# Nanobody design against a universal stress protein from Dialister

Target sequence: METKKILVPVDGSEPANRAFHIALDLAAKDKAEVTLIDVVDANDMLYATSKVMISPEFYTTIKRKGKELITKLEKEIPESIPHSTEIHVGLPGQMIASVAKEGHFDLIIMGNSGKGALDAFVTGSVSQYVIHHANCPVMIVK

Starting nanobody, numbered sequentially along the chain: QVQLVESGGGLVQAEGSLRLSCLVSGDVSLMLLLGWYRQAPGKQREFVARITFFDETKYADSVRGRFTISKDNSKKTLYLQMGSLQPEDTAVYYCRLLNFEIYWGQGTQVTVSS

Here is the predicted structure of the unmutated complex.
């Protein structure tokens, strides 16, 4: 399989971190580019907004938090691997599938989030949505 | 109920400019991902540009440098400034909002004559 564009959802979890490193290894071998995508879950954000007024400071804070994770992971990307980053607010599965389709990604590599380590057959709701709706292969990393 | 209404389409000569608008109305507290798509006759609908909640933009390669997407949160309006138009840009242009659900406008025709 020749892979040129890899989409890597990140969220700070250990499975997502392992997925990120697998993506870097594959990109190095295939001379592919990597796009990191961080989706701030709109449900978490809507809960917060129902408790406080939406303000310019709120927007700045959410943007900064989204960039912190991405900036940390970017430091681990070798200069030889082309990369880009995207930060979104939305429903993570829906957003990941949409970005992958519109950007013509060849592969999505993502963690198996939201479950215990001993249950290898249960995937989180985000990865389930992506598997069902993505137009490209999806690699799930435990 | 959320509605998207595009405007600003029309007939323009090559190398001309147009500005499209998309008004988002209804029960919308946040605009999470807004975009422009287009469909030429006999072709699939294709991505043109999108703007995120954080005002970060992305463009299709075919329009990069010629089109500019922007939004006005207070007016709940999405814009597409189209410059250096070519006949290949002829299409119906659609506005899309990706929130908890996907919403589409009915489209506005852009025709670029040589």
């Amino acid at each position: 399989m020749e892979t040129k564009k890899i989409l890597v959802p990140v969220d700070g979890s250990e499975p997502a971190n392992r997925a990120f490193h697998i993506a870097l290894d594959l990109a190095a071998k295939d001379k592919a580019e990597v796009t990191l995508i961080d989706v701030v879950d709109a449900n978490d954000m809507l809960y917060a907004t129902s408790k406080v007024m939406i303000s310019p400071e709120f927007y700045t804070t959410i943007k900064r938090k989204g960039k912190e994770l991405i900036t940390k992971l970017e430091k681990e990307i070798p200069e030889s691997i082309p990369h880009s980053t995207e930060i979104h607010v939305g429903l993570p599965g829906q957003m990941i599938a949409s970005v992958a389709k519109e950007g013509h990604f060849d592969l999505i590599i993502m963690g198996n989030s939201g479950k215990g380590a001993l249950d290898a057959f249960v995937t989180g709701s985000v990865s389930q949505y992506v598997i069902h709706h993505a137009n490209c292969p999806v690699m799930i990393v435990k | 109920q959320v509605q998207l209404v595009e405007s600003g389409g029309g007939l323009v000569q090559a190398e001309g400019s147009l500005r499209l608008s998309c008004l988002v109305s209804g029960d919308v507290s946040l605009m999470l991902l807004l975009g422009w798509y287009r469909q030429a006759p006999g072709k699939q609908r294709e991505f043109v540009a999108r703007i995120t909640f954080f005002d970060e933009t992305k463009y299709a390669d075919s329009v990069r440098g010629r089109f500019t997407i922007s939004k006005d949160n207070s007016k709940k309006t999405l814009y597409l400034q189209m410059g250096s138009l070519q006949p290949e840009d002829t299409a119906v242009y659609y506005c899309r909002l990706l929130n908890f659900e996907i919403y589409w406008g009915q489209g506005t025709q852009v025709t670029v004559s040589s």

All structures and outcomes here are model predictions, untested by experiment.

## Candidate 1

How does L30N + R50I + F54Y + R96N compare with the starting design?

Prediction: It comes out far behind, with no reliable binding pose. The swaps remove the binder's R50 and R96, which form salt bridges with target E86 and E102, respectively. They also add a hydroxyl to F54, which sits among target I62, K63, I87, H88 and V89, and make the peripheral L30 polar. Losing the charge pairs is a plausible cause, but no swap is isolated.

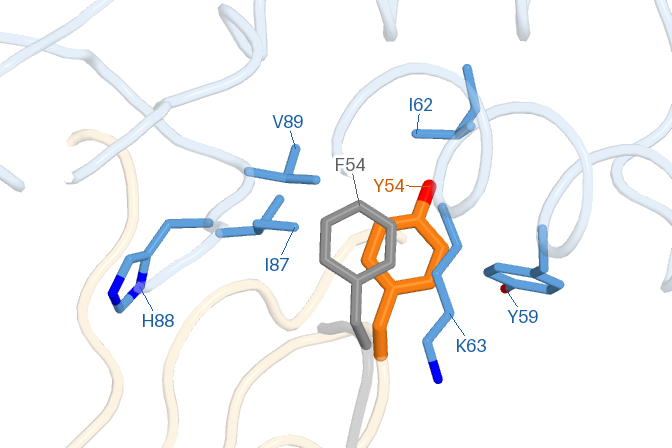
F54Y laid onto the earlier pose near target I62, K63, H88 and V89, with the old side chain gray, the new one orange and target residues blue. In every panel, a dashed line is a polar contact in that particular model; the description keeps to bonds found in a majority of the models.

## Candidate 2

What does D55G do in CDR2?

Prediction: The result is essentially unchanged, and the starting design stays. Neither aspartate nor glycine keeps a steady contact with the target, so this side chain appears dispensable.

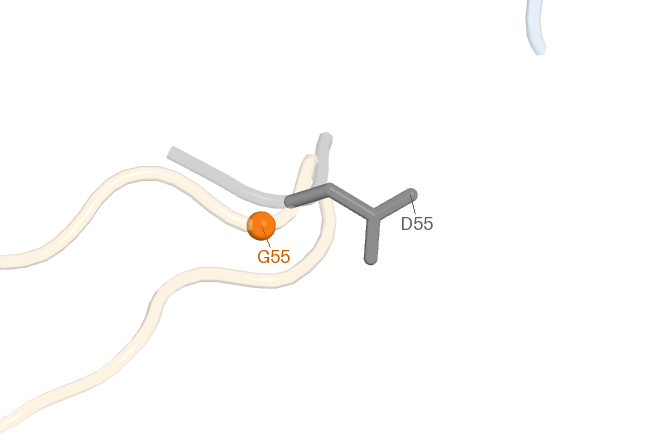
D55G, with no target residue close enough to be drawn.

## Candidate 3

What follows from L32V in CDR1?

Prediction: Predicted affinity falls sharply, and the model cannot place the binder with confidence. The binder's L32 rests against target V89. Valine is also hydrophobic, but it is shorter and branches nearer the backbone, so it may not fill the same space.

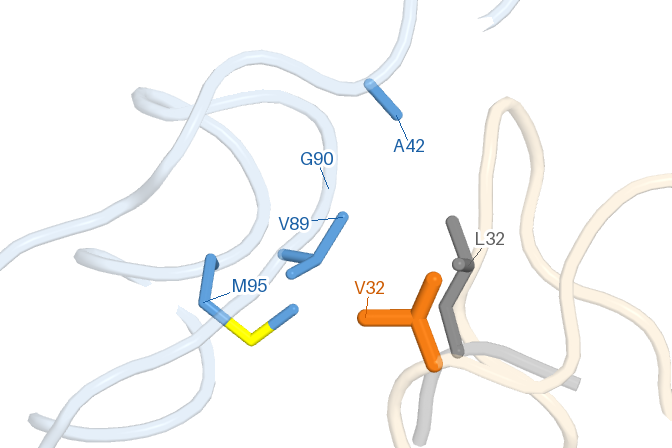
L32V near target A42, V89, G90 and M95.

## Candidate 4

How does F53Y fare in CDR2?

Prediction: This swap is predicted to destabilize the complex severely, leaving no dependable pose. The binder's F53 lies against target M45, Y59 and V89. Tyrosine adds only a hydroxyl, which suggests that this largely hydrophobic patch lacks either room or a partner for it.

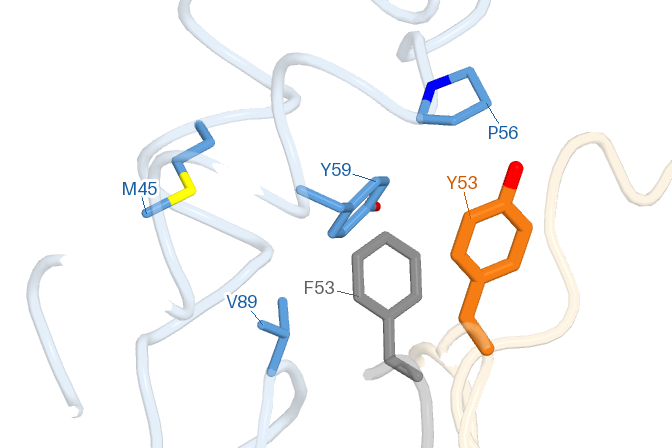
F53Y near target M45, P56, Y59 and V89.

## Candidate 5

What is the effect of L33Y + F54S + L98D + I102E?

Prediction: The candidate falls far behind and has no convincing docked arrangement. The binder's L33 originally meets target H88 and M95, its L98 meets Q94 and M95, and its I102 only grazes Q94. These three and the well-packed F54 all become more polar or charged. That probably erodes hydrophobic packing, though each swap's share is unknown.

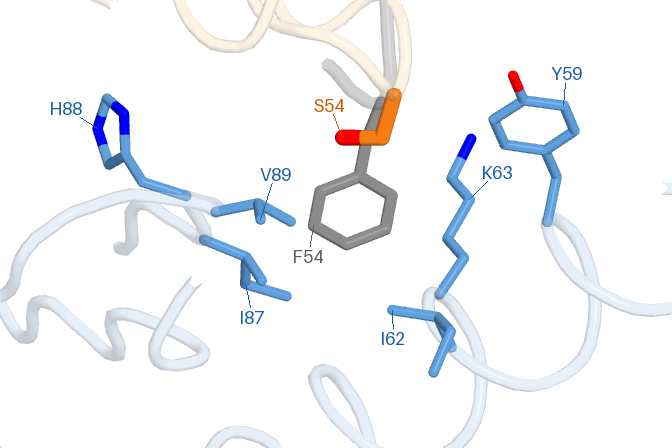
F54S laid onto the earlier pose near target I62, K63, I87, H88 and V89.

## Candidate 6

What happens with T52D in CDR2?

Prediction: It finishes about level with the starting design and is not kept. The binder's threonine only brushes target I87 and H88, whereas aspartate lies against H88 and hydrogen-bonds to it. The binder's E56 also gains a salt bridge with target K63. The cost of drawing a carboxylate out of water may cancel these gains.

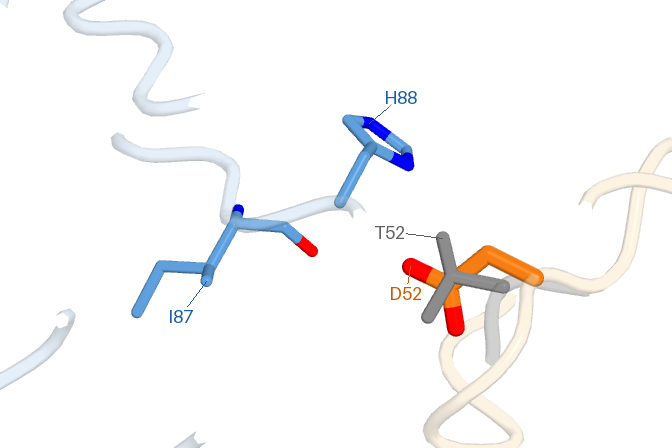
T52D beside target I87 and H88.

## Candidate 7

Where does T52S + K58N + R96H + F100N land?

Prediction: Predicted affinity drops steeply, and the pose becomes uncertain. Besides trimming the lightly engaged T52, the swaps replace the binder's K58, which pairs with target E86, and R96, which bonds to target S98 and E102. They also remove the F100 ring from target A42, L46 and L91. Any of these losses could contribute.

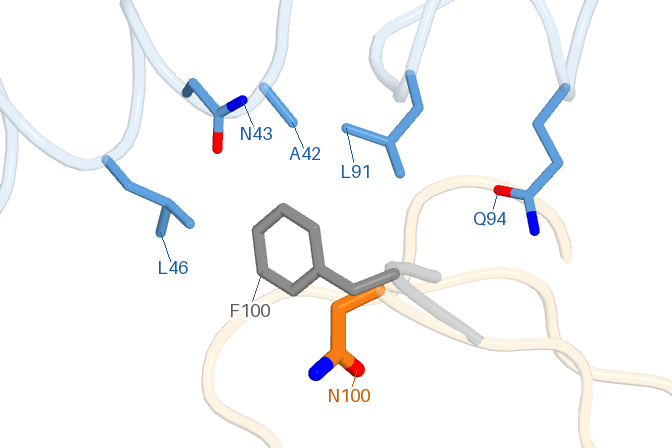
F100N laid onto the earlier pose near target A42, L46 and L91.

## Candidate 8

How does F54L compare in CDR2?

Prediction: There is little change, so the starting design remains. Leucine keeps the contacts with target I62, K63 and V89 and adds a backbone hydrogen bond with K63. It loses I87 and H88, while the binder's L98 loses target M95. A hydrophobic side chain seems sufficient here, even without a ring.

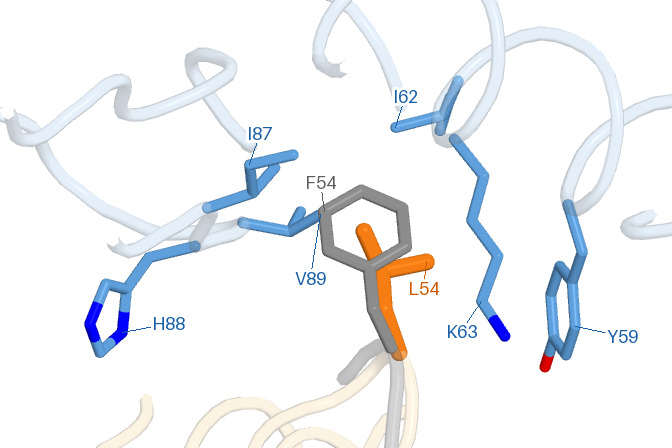
F54L among target I62, K63, I87, H88 and V89.

## Candidate 9

What does E101G do in CDR3?

Prediction: It comes out ahead and becomes the best design so far. Both residues make only glancing contact with target Q94, so the contacts do not explain the gain. Removing a charge or freeing the loop's backbone might help.

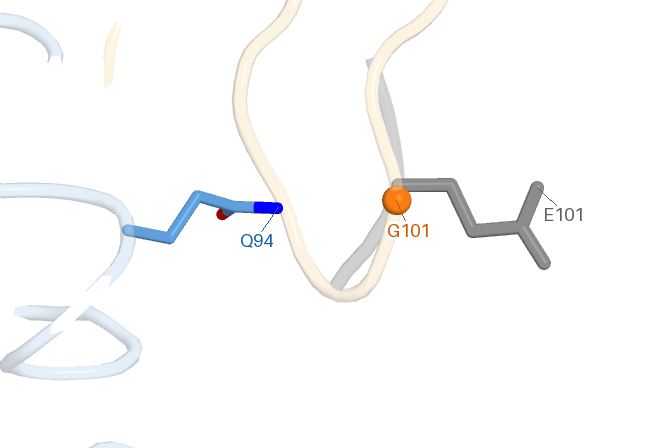
E101G near target Q94.

## Candidate 10

With E101G in place, what does F53V do?

Prediction: The two designs are roughly tied, and the swap is set aside. Valine meets target Y59 and V89, just as phenylalanine does in this background. The binder's R50 gains a salt bridge with target E102, and its F54 trades target I62 for Y59. Read alongside F53Y, this suggests that position 53 tolerates a smaller nonpolar group much better than an added hydroxyl.

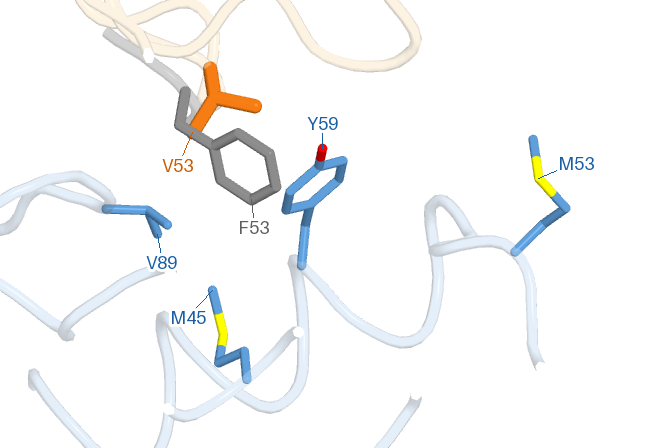
F53V near target M45, M53, Y59 and V89.

## Candidate 11

How does T52N fare on the E101G design?

Prediction: Predicted affinity rises sharply, making this the best design so far. Where threonine hardly reaches target H88, asparagine sits against it and hydrogen-bonds to both H88 and the backbone of target I87. The binder's R50 gains a salt bridge with target E102, while its K58 loses the bridge to E86 but stays in contact.

An amide can donate as well as accept hydrogen bonds, and it carries no charge. That may explain why asparagine suits this target strand better than aspartate, although the two are tested in slightly different backgrounds.

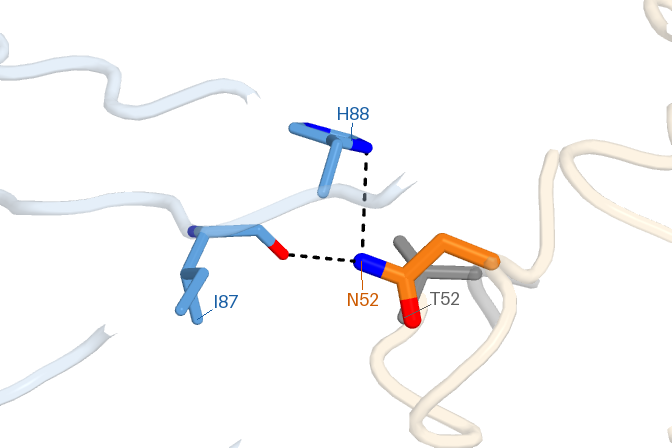
T52N beside target I87 and H88.

## Candidate 12

What follows from F54E on the T52N + E101G design?

Prediction: It trails by a wide margin in the prediction. Glutamate forms a salt bridge with target K63 and touches Y59, but gives up the ring's packing on I62, I87, H88 and V89. The pose shifts: the binder's S29 and L30 now reach target M53, I54 and P56, while its N52 loses its hydrogen bonds. Since leucine is tolerated at 54, the likely lesson is that a charge pair cannot replace hydrophobic packing here.

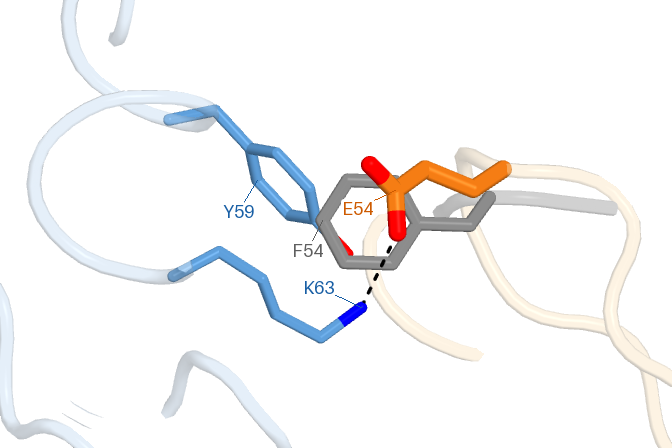
F54E near target Y59 and K63, with the old binder laid onto the new pose.

## Candidate 13

What is the effect of L32F on the same design?

Prediction: Predicted affinity holds about steady, and the best design so far stays. Phenylalanine keeps target V89 and also reaches A42 and G90, but the binder's F54 loses target I62. Taken with L32V, this suggests that position 32 needs at least leucine's reach, with no clear reward for extra bulk alone.

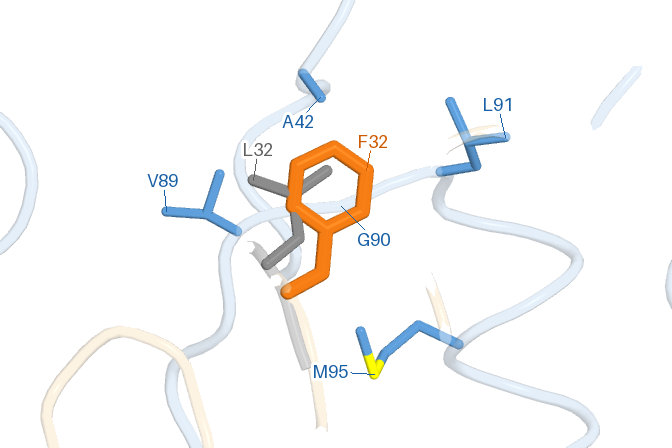
L32F near target A42, V89, G90, L91 and M95.

## Candidate 14

How does L32F + F53V + D55G + N99S compare with the T52N + E101G design?

Prediction: The combination is predicted to stabilize the complex and becomes the best design so far. The binder's F32 again spans target A42, V89 and G90, while its V53 keeps V89 but leaves Y59. Position 55 still has no steady contact, and S99, like the asparagine before it, only skims target L91 and Q94. Elsewhere, the binder's L30 gains target L46 and its F54 loses target I62.

The first three swaps are each about neutral alone in earlier candidates, and N99S is never tested alone. A larger residue at 32 may complement a smaller one at 53, but no single swap can take the credit.

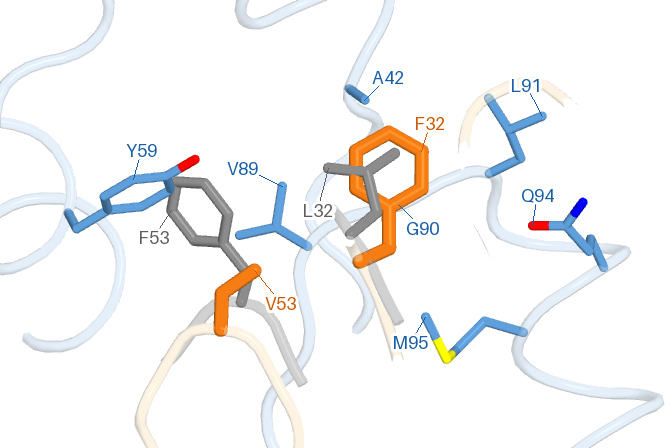
L32F and F53V near target A42, Y59, V89 and G90.

## Candidate 15

What happens when L98R is added in CDR3?

Prediction: Predicted affinity falls a long way, so the swap is dropped. The binder's leucine rests on target Q94. Arginine keeps that contact, adds M95 and hydrogen-bonds to target Q94 and S98, while the binder's I102 loses Q94. The added contacts do not explain the decline; confining another positive charge near the binder's R96 may be costly.

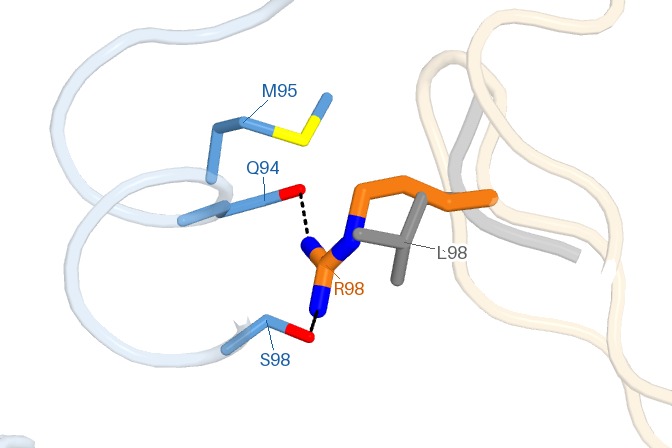
L98R near target Q94, M95 and S98.

## Candidate 16

How does R50L fare in CDR2?

Prediction: It comes out far behind candidate 14, without a trustworthy pose. The binder's R50 forms salt bridges with both target E86 and E102. Leucine can form neither, which probably leaves these acidic groups short of a partner.

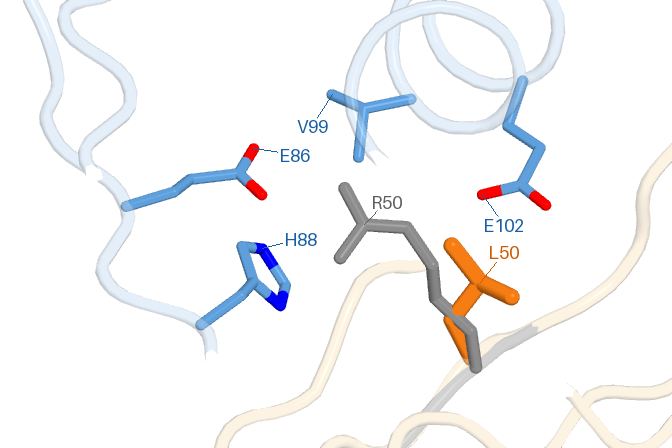
R50L laid onto the earlier pose near target E86, H88, V99 and E102.

## Candidate 17

What does R50S do to candidate 14?

Prediction: This swap is predicted to destabilize the complex greatly, and no firm pose emerges. Serine is polar, but it is short and uncharged. With leucine giving the same result, the position appears to need arginine's reach and positive charge to engage target E86 and E102.

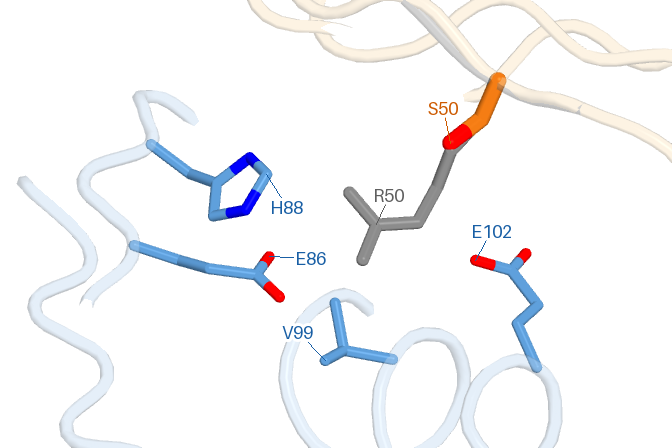
R50S laid onto the earlier pose near target E86, H88, V99 and E102.

## Candidate 18

What follows from L30I in CDR1?

Prediction: It draws roughly even with candidate 14 and is not adopted. The binder's leucine touches target L46, whereas isoleucine touches target M53. One hydrophobic contact seems to stand in for the other.

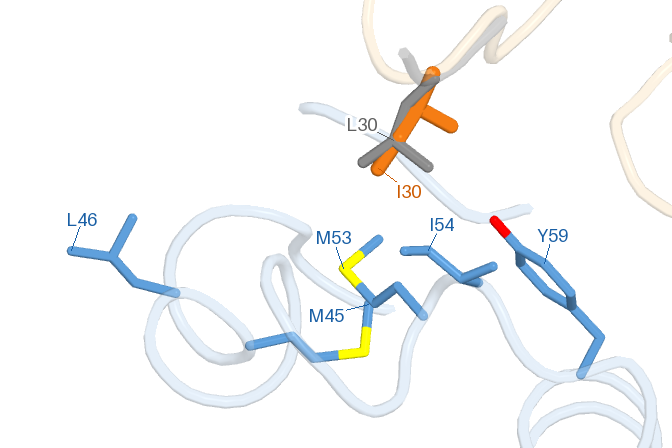
L30I near target M45, L46, M53 and I54.

## The final design and what the target favors

Candidate 14 is the best overall, carrying L32F + T52N + F53V + D55G + N99S + E101G. It comes out far ahead of the start in the prediction, with a confidently modelled interface.

Final sequence: QVQLVESGGGLVQAEGSLRLSCLVSGDVSLMFLLGWYRQAPGKQREFVARINVFGETKYADSVRGRFTISKDNSKKTLYLQMGSLQPEDTAVYYCRLLSFGIYWGQGTQVTVSS

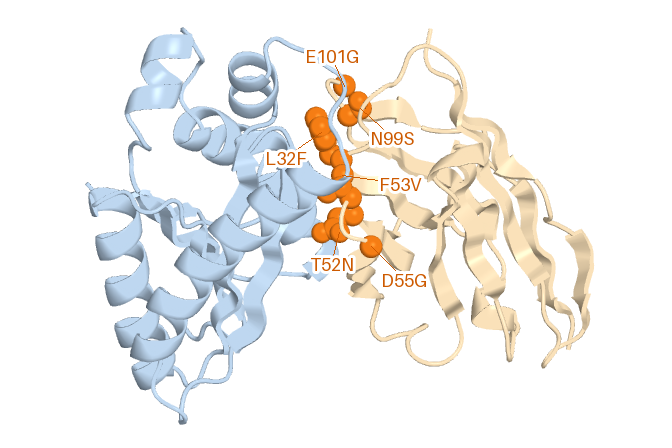
The final complex, with the target pale blue, the binder pale orange and side chains that differ from the start as orange spheres.

The predictions favor hydrophobic cover around target V89, supplied by leucine or phenylalanine at binder position 32, phenylalanine or valine at 53, and phenylalanine or leucine at 54. The binder's L33 on target M95 and F100 on target A42, L46 and L91 extend this cover, though neither is tested alone.

They also favor precise polar pairing: asparagine at binder position 52 for target I87 and H88, and arginine at 50 for target E86 and E102. The binder's R96 and Y37 engage E102 too, but their individual value is untested. Glycine is preferred to glutamate at binder position 101, while 30 and 55 allow some latitude.

The swaps to avoid, by these predictions, are those that shorten binder L32, add a hydroxyl to F53, remove the charge of R50, or put glutamate at 54 or arginine at 98, even when the new side chain makes extra polar contacts.